Designing a minibinder against a bacterial nuclear transport factor 2 family protein

How can a small protein grip a surface that is both charged and oily? This site on a bacterial nuclear transport factor 2 family protein spans a helix and neighboring strands, where arginines and a lysine lie among nonpolar side chains. A binder must cover the nonpolar parts without leaving polar groups buried and unpartnered. Ours has 71 residues and two helices.

Target sequence: MSRALAAIFLLGLCTAGPVSRAAAQATPGVRDGGGARERDASASEATTLVRLENEWARALVRRDATVFRRLLAKGFVYTENDRMMGGGAVVRELTAGTDSVQFARNKNMRVHSFGTTAVVTGWLVVRGRGADGPFNRRYRFTDTWVRGRDGWVIVAAHDYLVPRGAGSKPK

Starting binder: SKELTKEEQEIVDMLTEMEDELEQKYLVQQIERKKQGLSDDDDDGAGGISKKQYKREIEMLESMIDKILDQ

All structures and effects described here are predictions from a model, and none has been checked by experiment. Each step makes several changes to the binder and is compared with the working design, the best so far.

Step 1. What happens on changing glutamine 24 to leucine and tyrosine 54 to phenylalanine?

Result: The variant is a far poorer predicted binder. Binder Gln24 originally lies against target Thr47 and Arg51, hydrogen bonding to the Thr47 backbone, while binder Tyr54 has no lasting target contact. The variant cannot be placed reliably, so the contacts do not reveal which change is responsible.

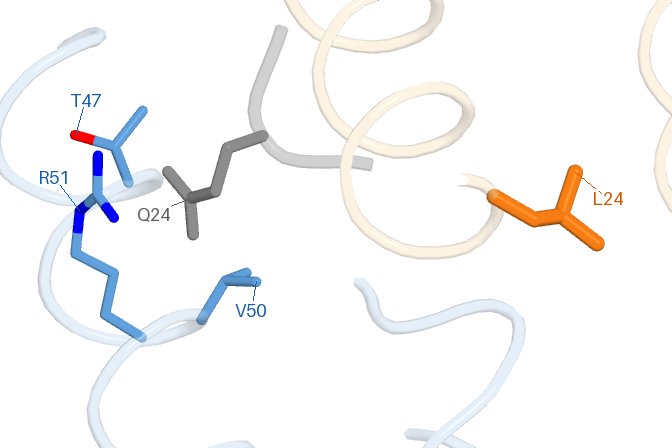
Glutamine 24 to leucine, overlaid on the earlier pose near target Thr47, Val50 and Arg51, with the old side chain gray, the new one orange and target residues blue. Dashes in these pictures mark polar contacts in a single prediction; the text goes by what most predictions agree on, which may be fewer bonds.

Step 2. How does the binder fare with glutamate 19 to arginine, leucine 27 to asparagine and glutamate 62 to threonine?

Result: Predicted affinity falls sharply, and the binding position becomes uncertain. The original glutamates form salt bridges with target Arg105 and Lys107, respectively, and the leucine covers target Ala46, Thr47 and Val50. Removing those charge pairs while putting a polar amide on a largely nonpolar patch could all contribute.

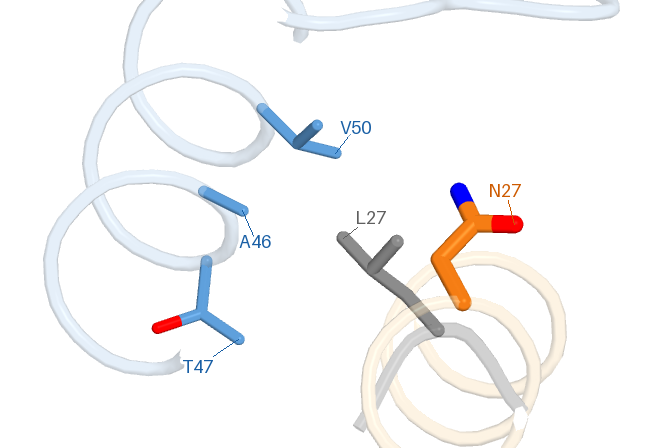
Leucine 27 to asparagine, overlaid on the earlier pose near target Ala46, Thr47 and Val50.

Step 3. What follows from leucine 4 to valine and glutamate 23 to aspartate?

Result: The pair is predicted to be tolerated, with no real gain, so the working design stays. The shorter valine keeps little of the leucine's contact with target Gln102. Binder position 23 trades a hydrogen bond to target Asn54 for a salt bridge with target Arg105, which binder Asp20 gives up. Gains and losses appear to cancel.

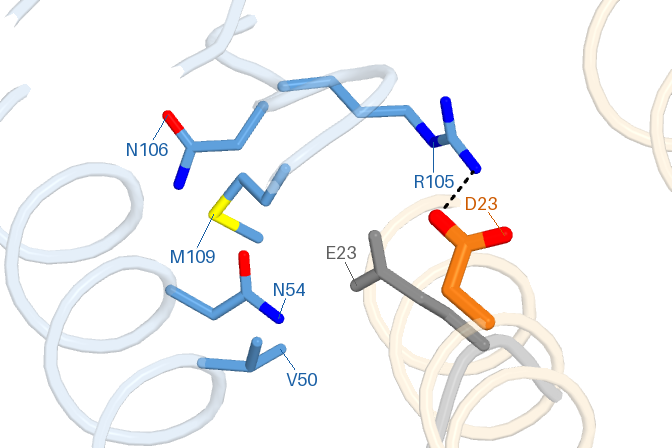
Glutamate 23 to aspartate, with target Asn54, Arg105 and Asn106.

Step 4. What about leucine 27 to phenylalanine, isoleucine 58 to threonine and isoleucine 65 to alanine?

Result: This variant ranks much lower. The binder shifts, and its new ring meets target Ala46 and Val50 but not Thr47. Binder Thr58 loses a faint contact with target Arg105, and binder Ala65 hardly reaches target Phe103, against which the isoleucine rested. Poorer nonpolar packing is a plausible cause.

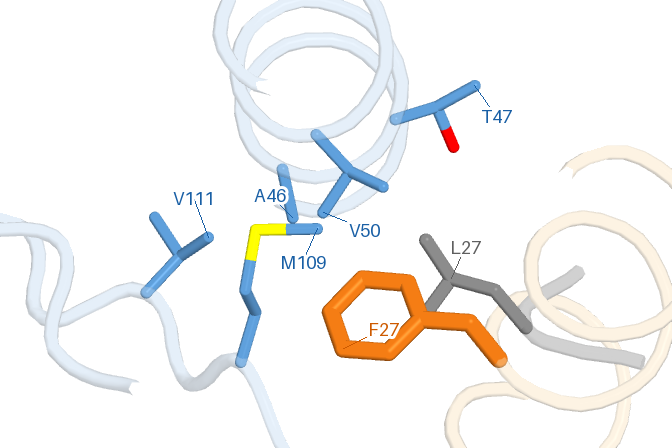
Leucine 27 to phenylalanine, with target Ala46, Thr47 and Val50.

Step 5. How does the prediction respond to aspartate 20 to valine and isoleucine 58 to serine?

Result: The ranking is essentially unchanged, and neither change is kept. Binder Val20 still sits against target Asn54 but cannot form the aspartate's salt bridges to target Arg58 and Arg105. Binder Glu17 picks up Arg58, which may compensate. The serine gives up only a marginal contact.

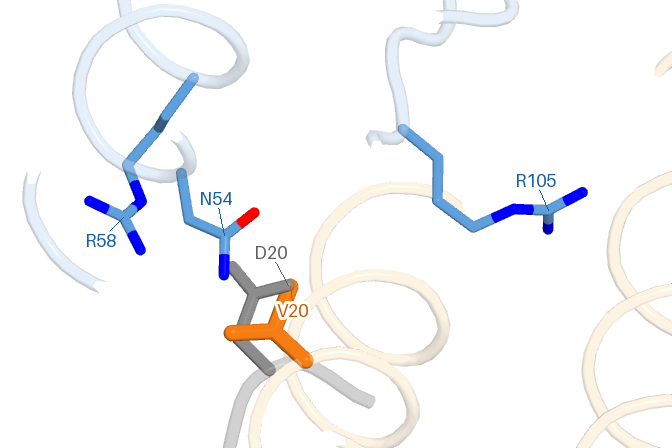
Aspartate 20 to valine, with target Asn54, Arg58 and Arg105.

Step 6. What is the effect of aspartate 20 to asparagine, isoleucine 65 to valine and leucine 69 to phenylalanine?

Result: Predicted affinity rises, and all three changes enter the working design. Binder Phe69 keeps the leucine's contacts with target Phe103 and Arg127 and adds Gln102, while binder Val65 stays on Phe103. A broad aromatic ring suits both another ring and an arginine's flat face, which may explain some of the gain, though no change is tested alone.

Binder Asn20 remains against target Asn54 without the aspartate's salt bridges, and binder Glu17 and Glu23 take over target Arg58 and Arg105, respectively. The gain comes despite lost hydrogen bonds from binder Ser1, Glu23 and Gln24.

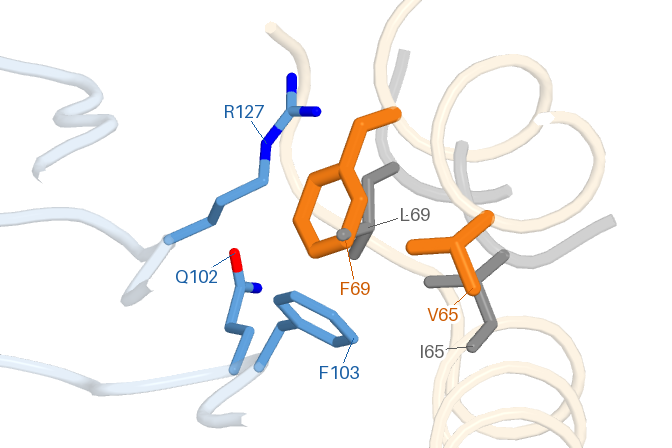
Leucine 69 to phenylalanine and isoleucine 65 to valine, with target Gln102, Phe103 and Arg127.

Step 7. Where do lysine 2 to tryptophan, glutamine 9 to serine and valine 12 to methionine lead?

Result: The variant comes out far behind in the prediction. Binder Trp2 leans on target Arg129, which the lysine only brushed, and binder Met12 preserves contact with target Phe103. Binder Ser9, however, loses the glutamine's hydrogen bond to the target Gln102 backbone. Serine is probably too short, and that loss may matter.

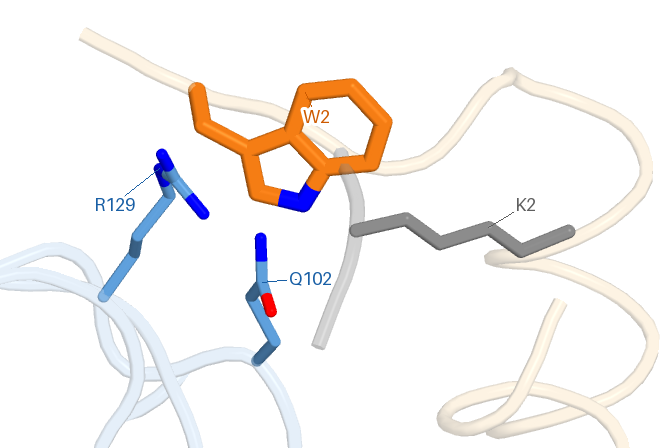
Lysine 2 to tryptophan, with the old binder overlaid on the new pose near target Gln102 and Arg129.

Step 8. What comes of glutamate 3 to lysine, leucine 27 to alanine and valine 65 to glycine?

Result: The combination is predicted to be severely damaging. Binder Lys3 mostly withdraws from the like-charged target Arg129, and binder Gly65 leaves target Phe103 altogether. Binder position 27, already in only light contact, no longer reaches target Ala46. The binder shifts, and its Glu23 and Glu62 lose target Arg105 despite new bonds nearby. Glycine may also weaken the helix.

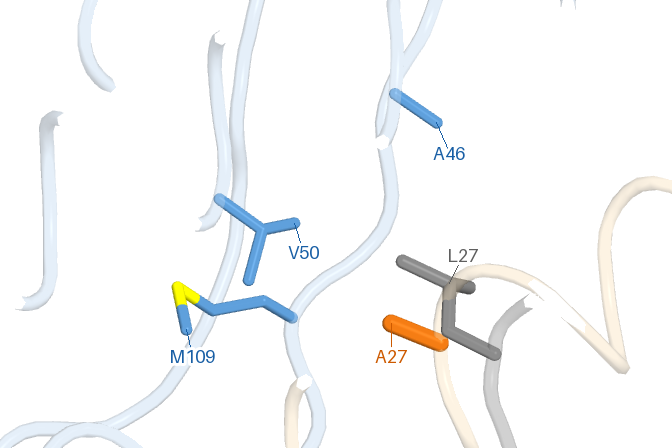
Leucine 27 to alanine, with target Ala46, Val50 and Met109.

Step 9. How do glutamate 19 to serine, glutamate 32 to isoleucine and isoleucine 58 to tyrosine compare?

Result: The variant is a poorer predicted binder. Binder Tyr58 reaches farther than the isoleucine, hydrogen bonding to target Arg105 and the Asn106 backbone and resting on Lys107. But binder Ser19 loses the salt bridge and most of the packing against Arg105, and binder Glu23 loses its bridge too, which may outweigh the additions. Binder position 32 merely stops grazing target Ala43.

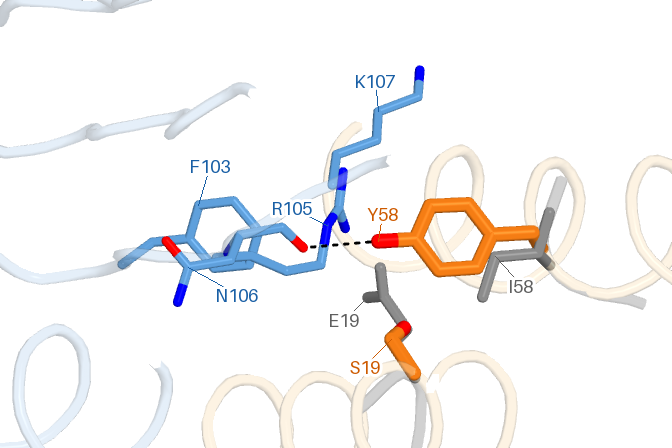
Isoleucine 58 to tyrosine and glutamate 19 to serine, with target Arg105, Asn106 and Lys107.

Step 10. What do glutamate 3 to aspartate and glutamate 23 to lysine do?

Result: Predicted affinity falls steeply. Binder Asp3 adds a salt bridge to target Arg129. Binder Glu23 had paired with target Arg105, lain against Lys107 and hydrogen bonded to the Asn108 and Met109 backbone. Its replacement bonds only to the target Asn106 backbone, and the binder moves. A positive charge amid positive neighbors is the likelier culprit.

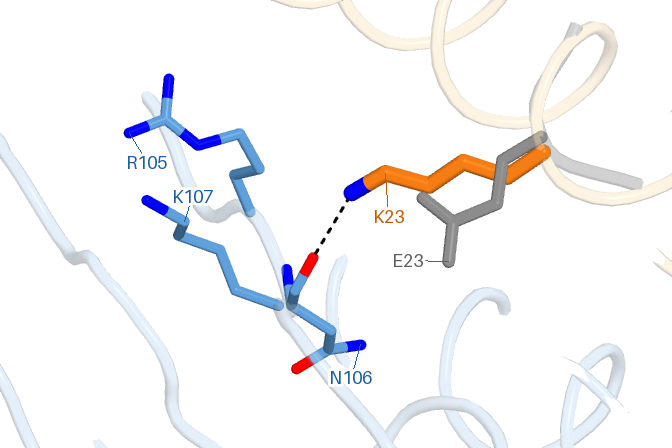
Glutamate 23 to lysine, with the old binder overlaid on the new pose near target Arg105, Asn106 and Lys107.

Step 11. What happens with glutamate 19 to threonine and glutamate 62 to tryptophan?

Result: The variant ranks far lower. Both new side chains touch target Arg105, and the tryptophan also reaches target Val125. Gone are both glutamates' salt bridges to Arg105 and the one from binder Glu62 to target Lys107. Packing apparently cannot replace so much charge pairing.

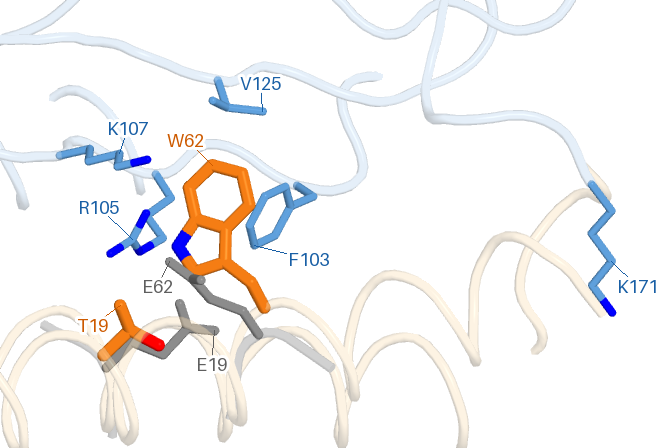
Glutamate 62 to tryptophan and glutamate 19 to threonine, with target Arg105, Lys107 and Val125.

Step 12. How does the design take glutamate 3 to leucine, aspartate 13 to lysine and valine 65 to isoleucine?

Result: It comes out behind in the prediction. Binder Leu3 and Ile65 preserve the packing on target Arg129 and Phe103, respectively. Binder position 13 loses slight contacts with target Val61 and Gln102, and binder Gln9 loses its bond to the Gln102 backbone. That bond may matter, as may making the binder less negative beside a positive site.

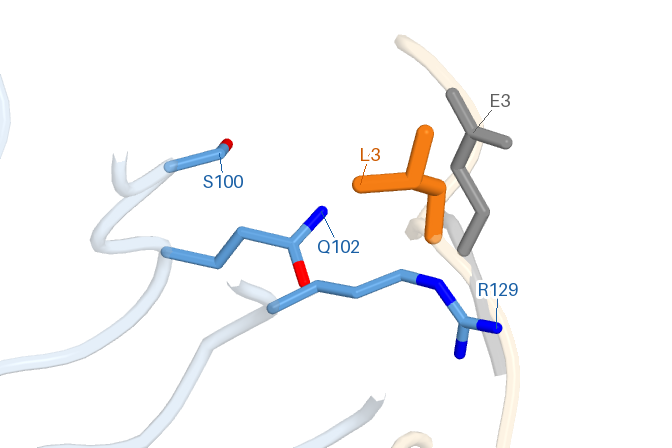
Glutamate 3 to leucine, with target Gln102 and Arg129.

Step 13. What follows from serine 1 to asparagine, glutamate 19 to methionine and lysine 55 to glutamate?

Result: The variant ranks about level, and the working design stands. Where the serine only grazed the target, binder Asn1 hydrogen bonds to target Arg127, Arg129 and Phe135 and rests on Pro134. Binder Met19 gives up the salt bridge but lies across target Arg105 and Phe103. Binder position 55 stays off the interface. The added contacts bring no net predicted benefit.

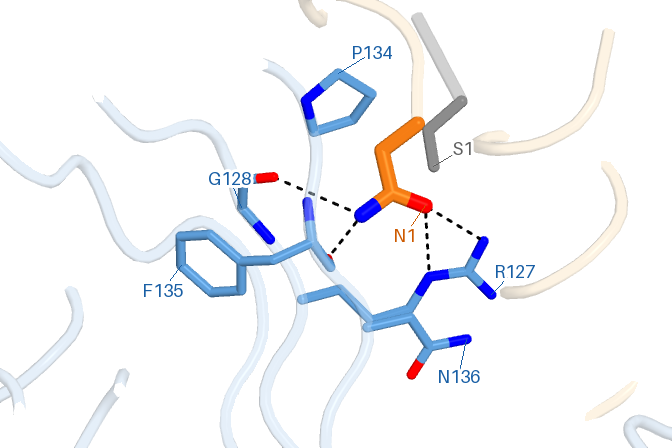
Serine 1 to asparagine, with target Arg127, Pro134 and Phe135.

Step 14. What is the effect of glutamate 19 to methionine with glutamine 24 to leucine?

Result: The variant is a better predicted binder and becomes the working design. Binder Met19 again trades a salt bridge for packing that spans target Arg105 and Phe103. Binder Leu24 covers target Thr47, Val50 and Arg51, where the glutamine was resting on Val50 alone. The backbone of binder Ser1 also regains its bond to target Arg129.

Both new side chains plausibly suit the nonpolar surface, including the arginines' carbon stems, but their shares cannot be separated. The same leucine was part of the large drop in step 1, so its companions or background evidently matter.

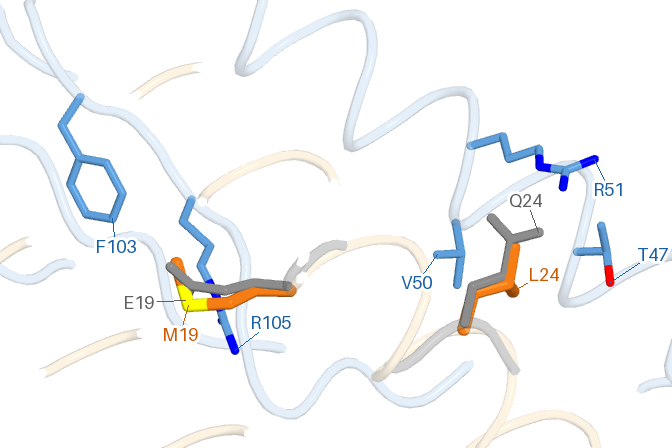
Glutamine 24 to leucine and glutamate 19 to methionine, with target Thr47, Val50, Arg51, Phe103 and Arg105.

Step 15. What about serine 1 to asparagine, lysine 25 to glutamate and glutamine 53 to glutamate?

Result: Predicted affinity falls a long way, and the model finds no dependable binding position. Binder Ser1 had bonded to target Arg129 and rested on Pro134, while the other two positions had no persistent target contact. The contacts leave the size of the loss unexplained.

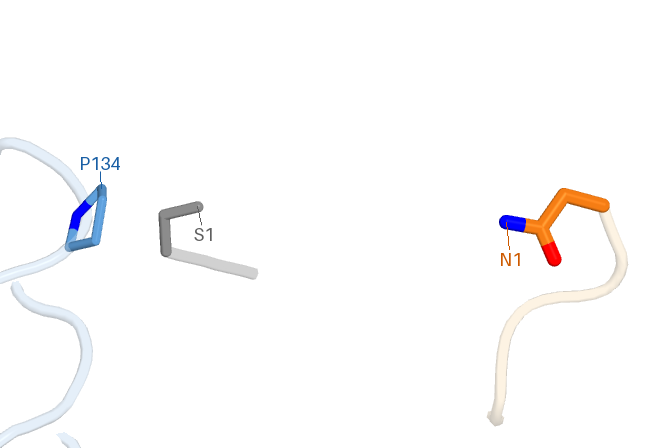
Serine 1 to asparagine, overlaid on the earlier pose near target Pro134.

Step 16. How do serine 1 to asparagine and methionine 18 to glutamine fare?

Result: The pair is predicted to be very damaging, again with no trustworthy placement. Binder Met18 has no regular target contact, though it might support the binder's own fold. Asparagine 1 is common to this step and the previous one, yet was tolerated with other changes in step 13, so the cause remains unclear.

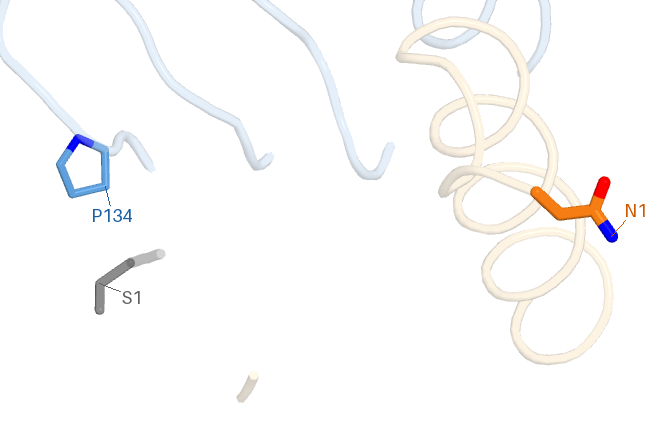
Serine 1 to asparagine, overlaid on the earlier pose beside target Pro134.

The best design overall comes from step 14. It carries Met19, Asn20, Leu24, Val65 and Phe69, ranks higher than the start and has a confidently predicted interface.

Final binder: SKELTKEEQEIVDMLTEMMNELELKYLVQQIERKKQGLSDDDDDGAGGISKKQYKREIEMLESMVDKIFDQ

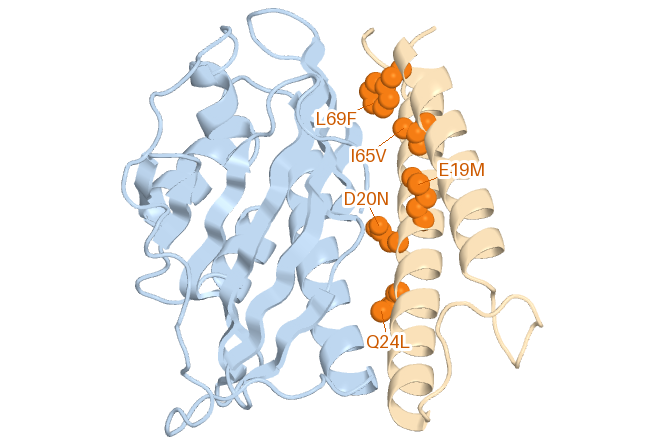
The final complex, with the target pale blue, the binder pale orange and side chains that differ from the start as orange spheres.

What does this target want? The predictions favor nonpolar cover for target Phe103, supplied by binder Val12, Met19, Val65 and Phe69, and a leucine at binder position 24 against target Thr47, Val50 and Arg51. Around this packing they favor acidic side chains: binder Glu23 and Glu62 by target Arg105 and Lys107, Asp66 and Asp70 by target Arg127, Glu17 by target Arg58 and Glu21 by target Arg51. Binder positions 19 and 20 can do without a charge, with methionine and asparagine the preferred combination. Binder Gln9 appears worth keeping for its bond to the target backbone.

Although the changes always came in groups, the predictions argue against positive charges facing the target's arginines, against alanine or glycine at binder position 65, and against replacing binder Glu62 or Leu27. Positions away from the interface should not be assumed free to change, and extra contacts alone do not make a better predicted binder.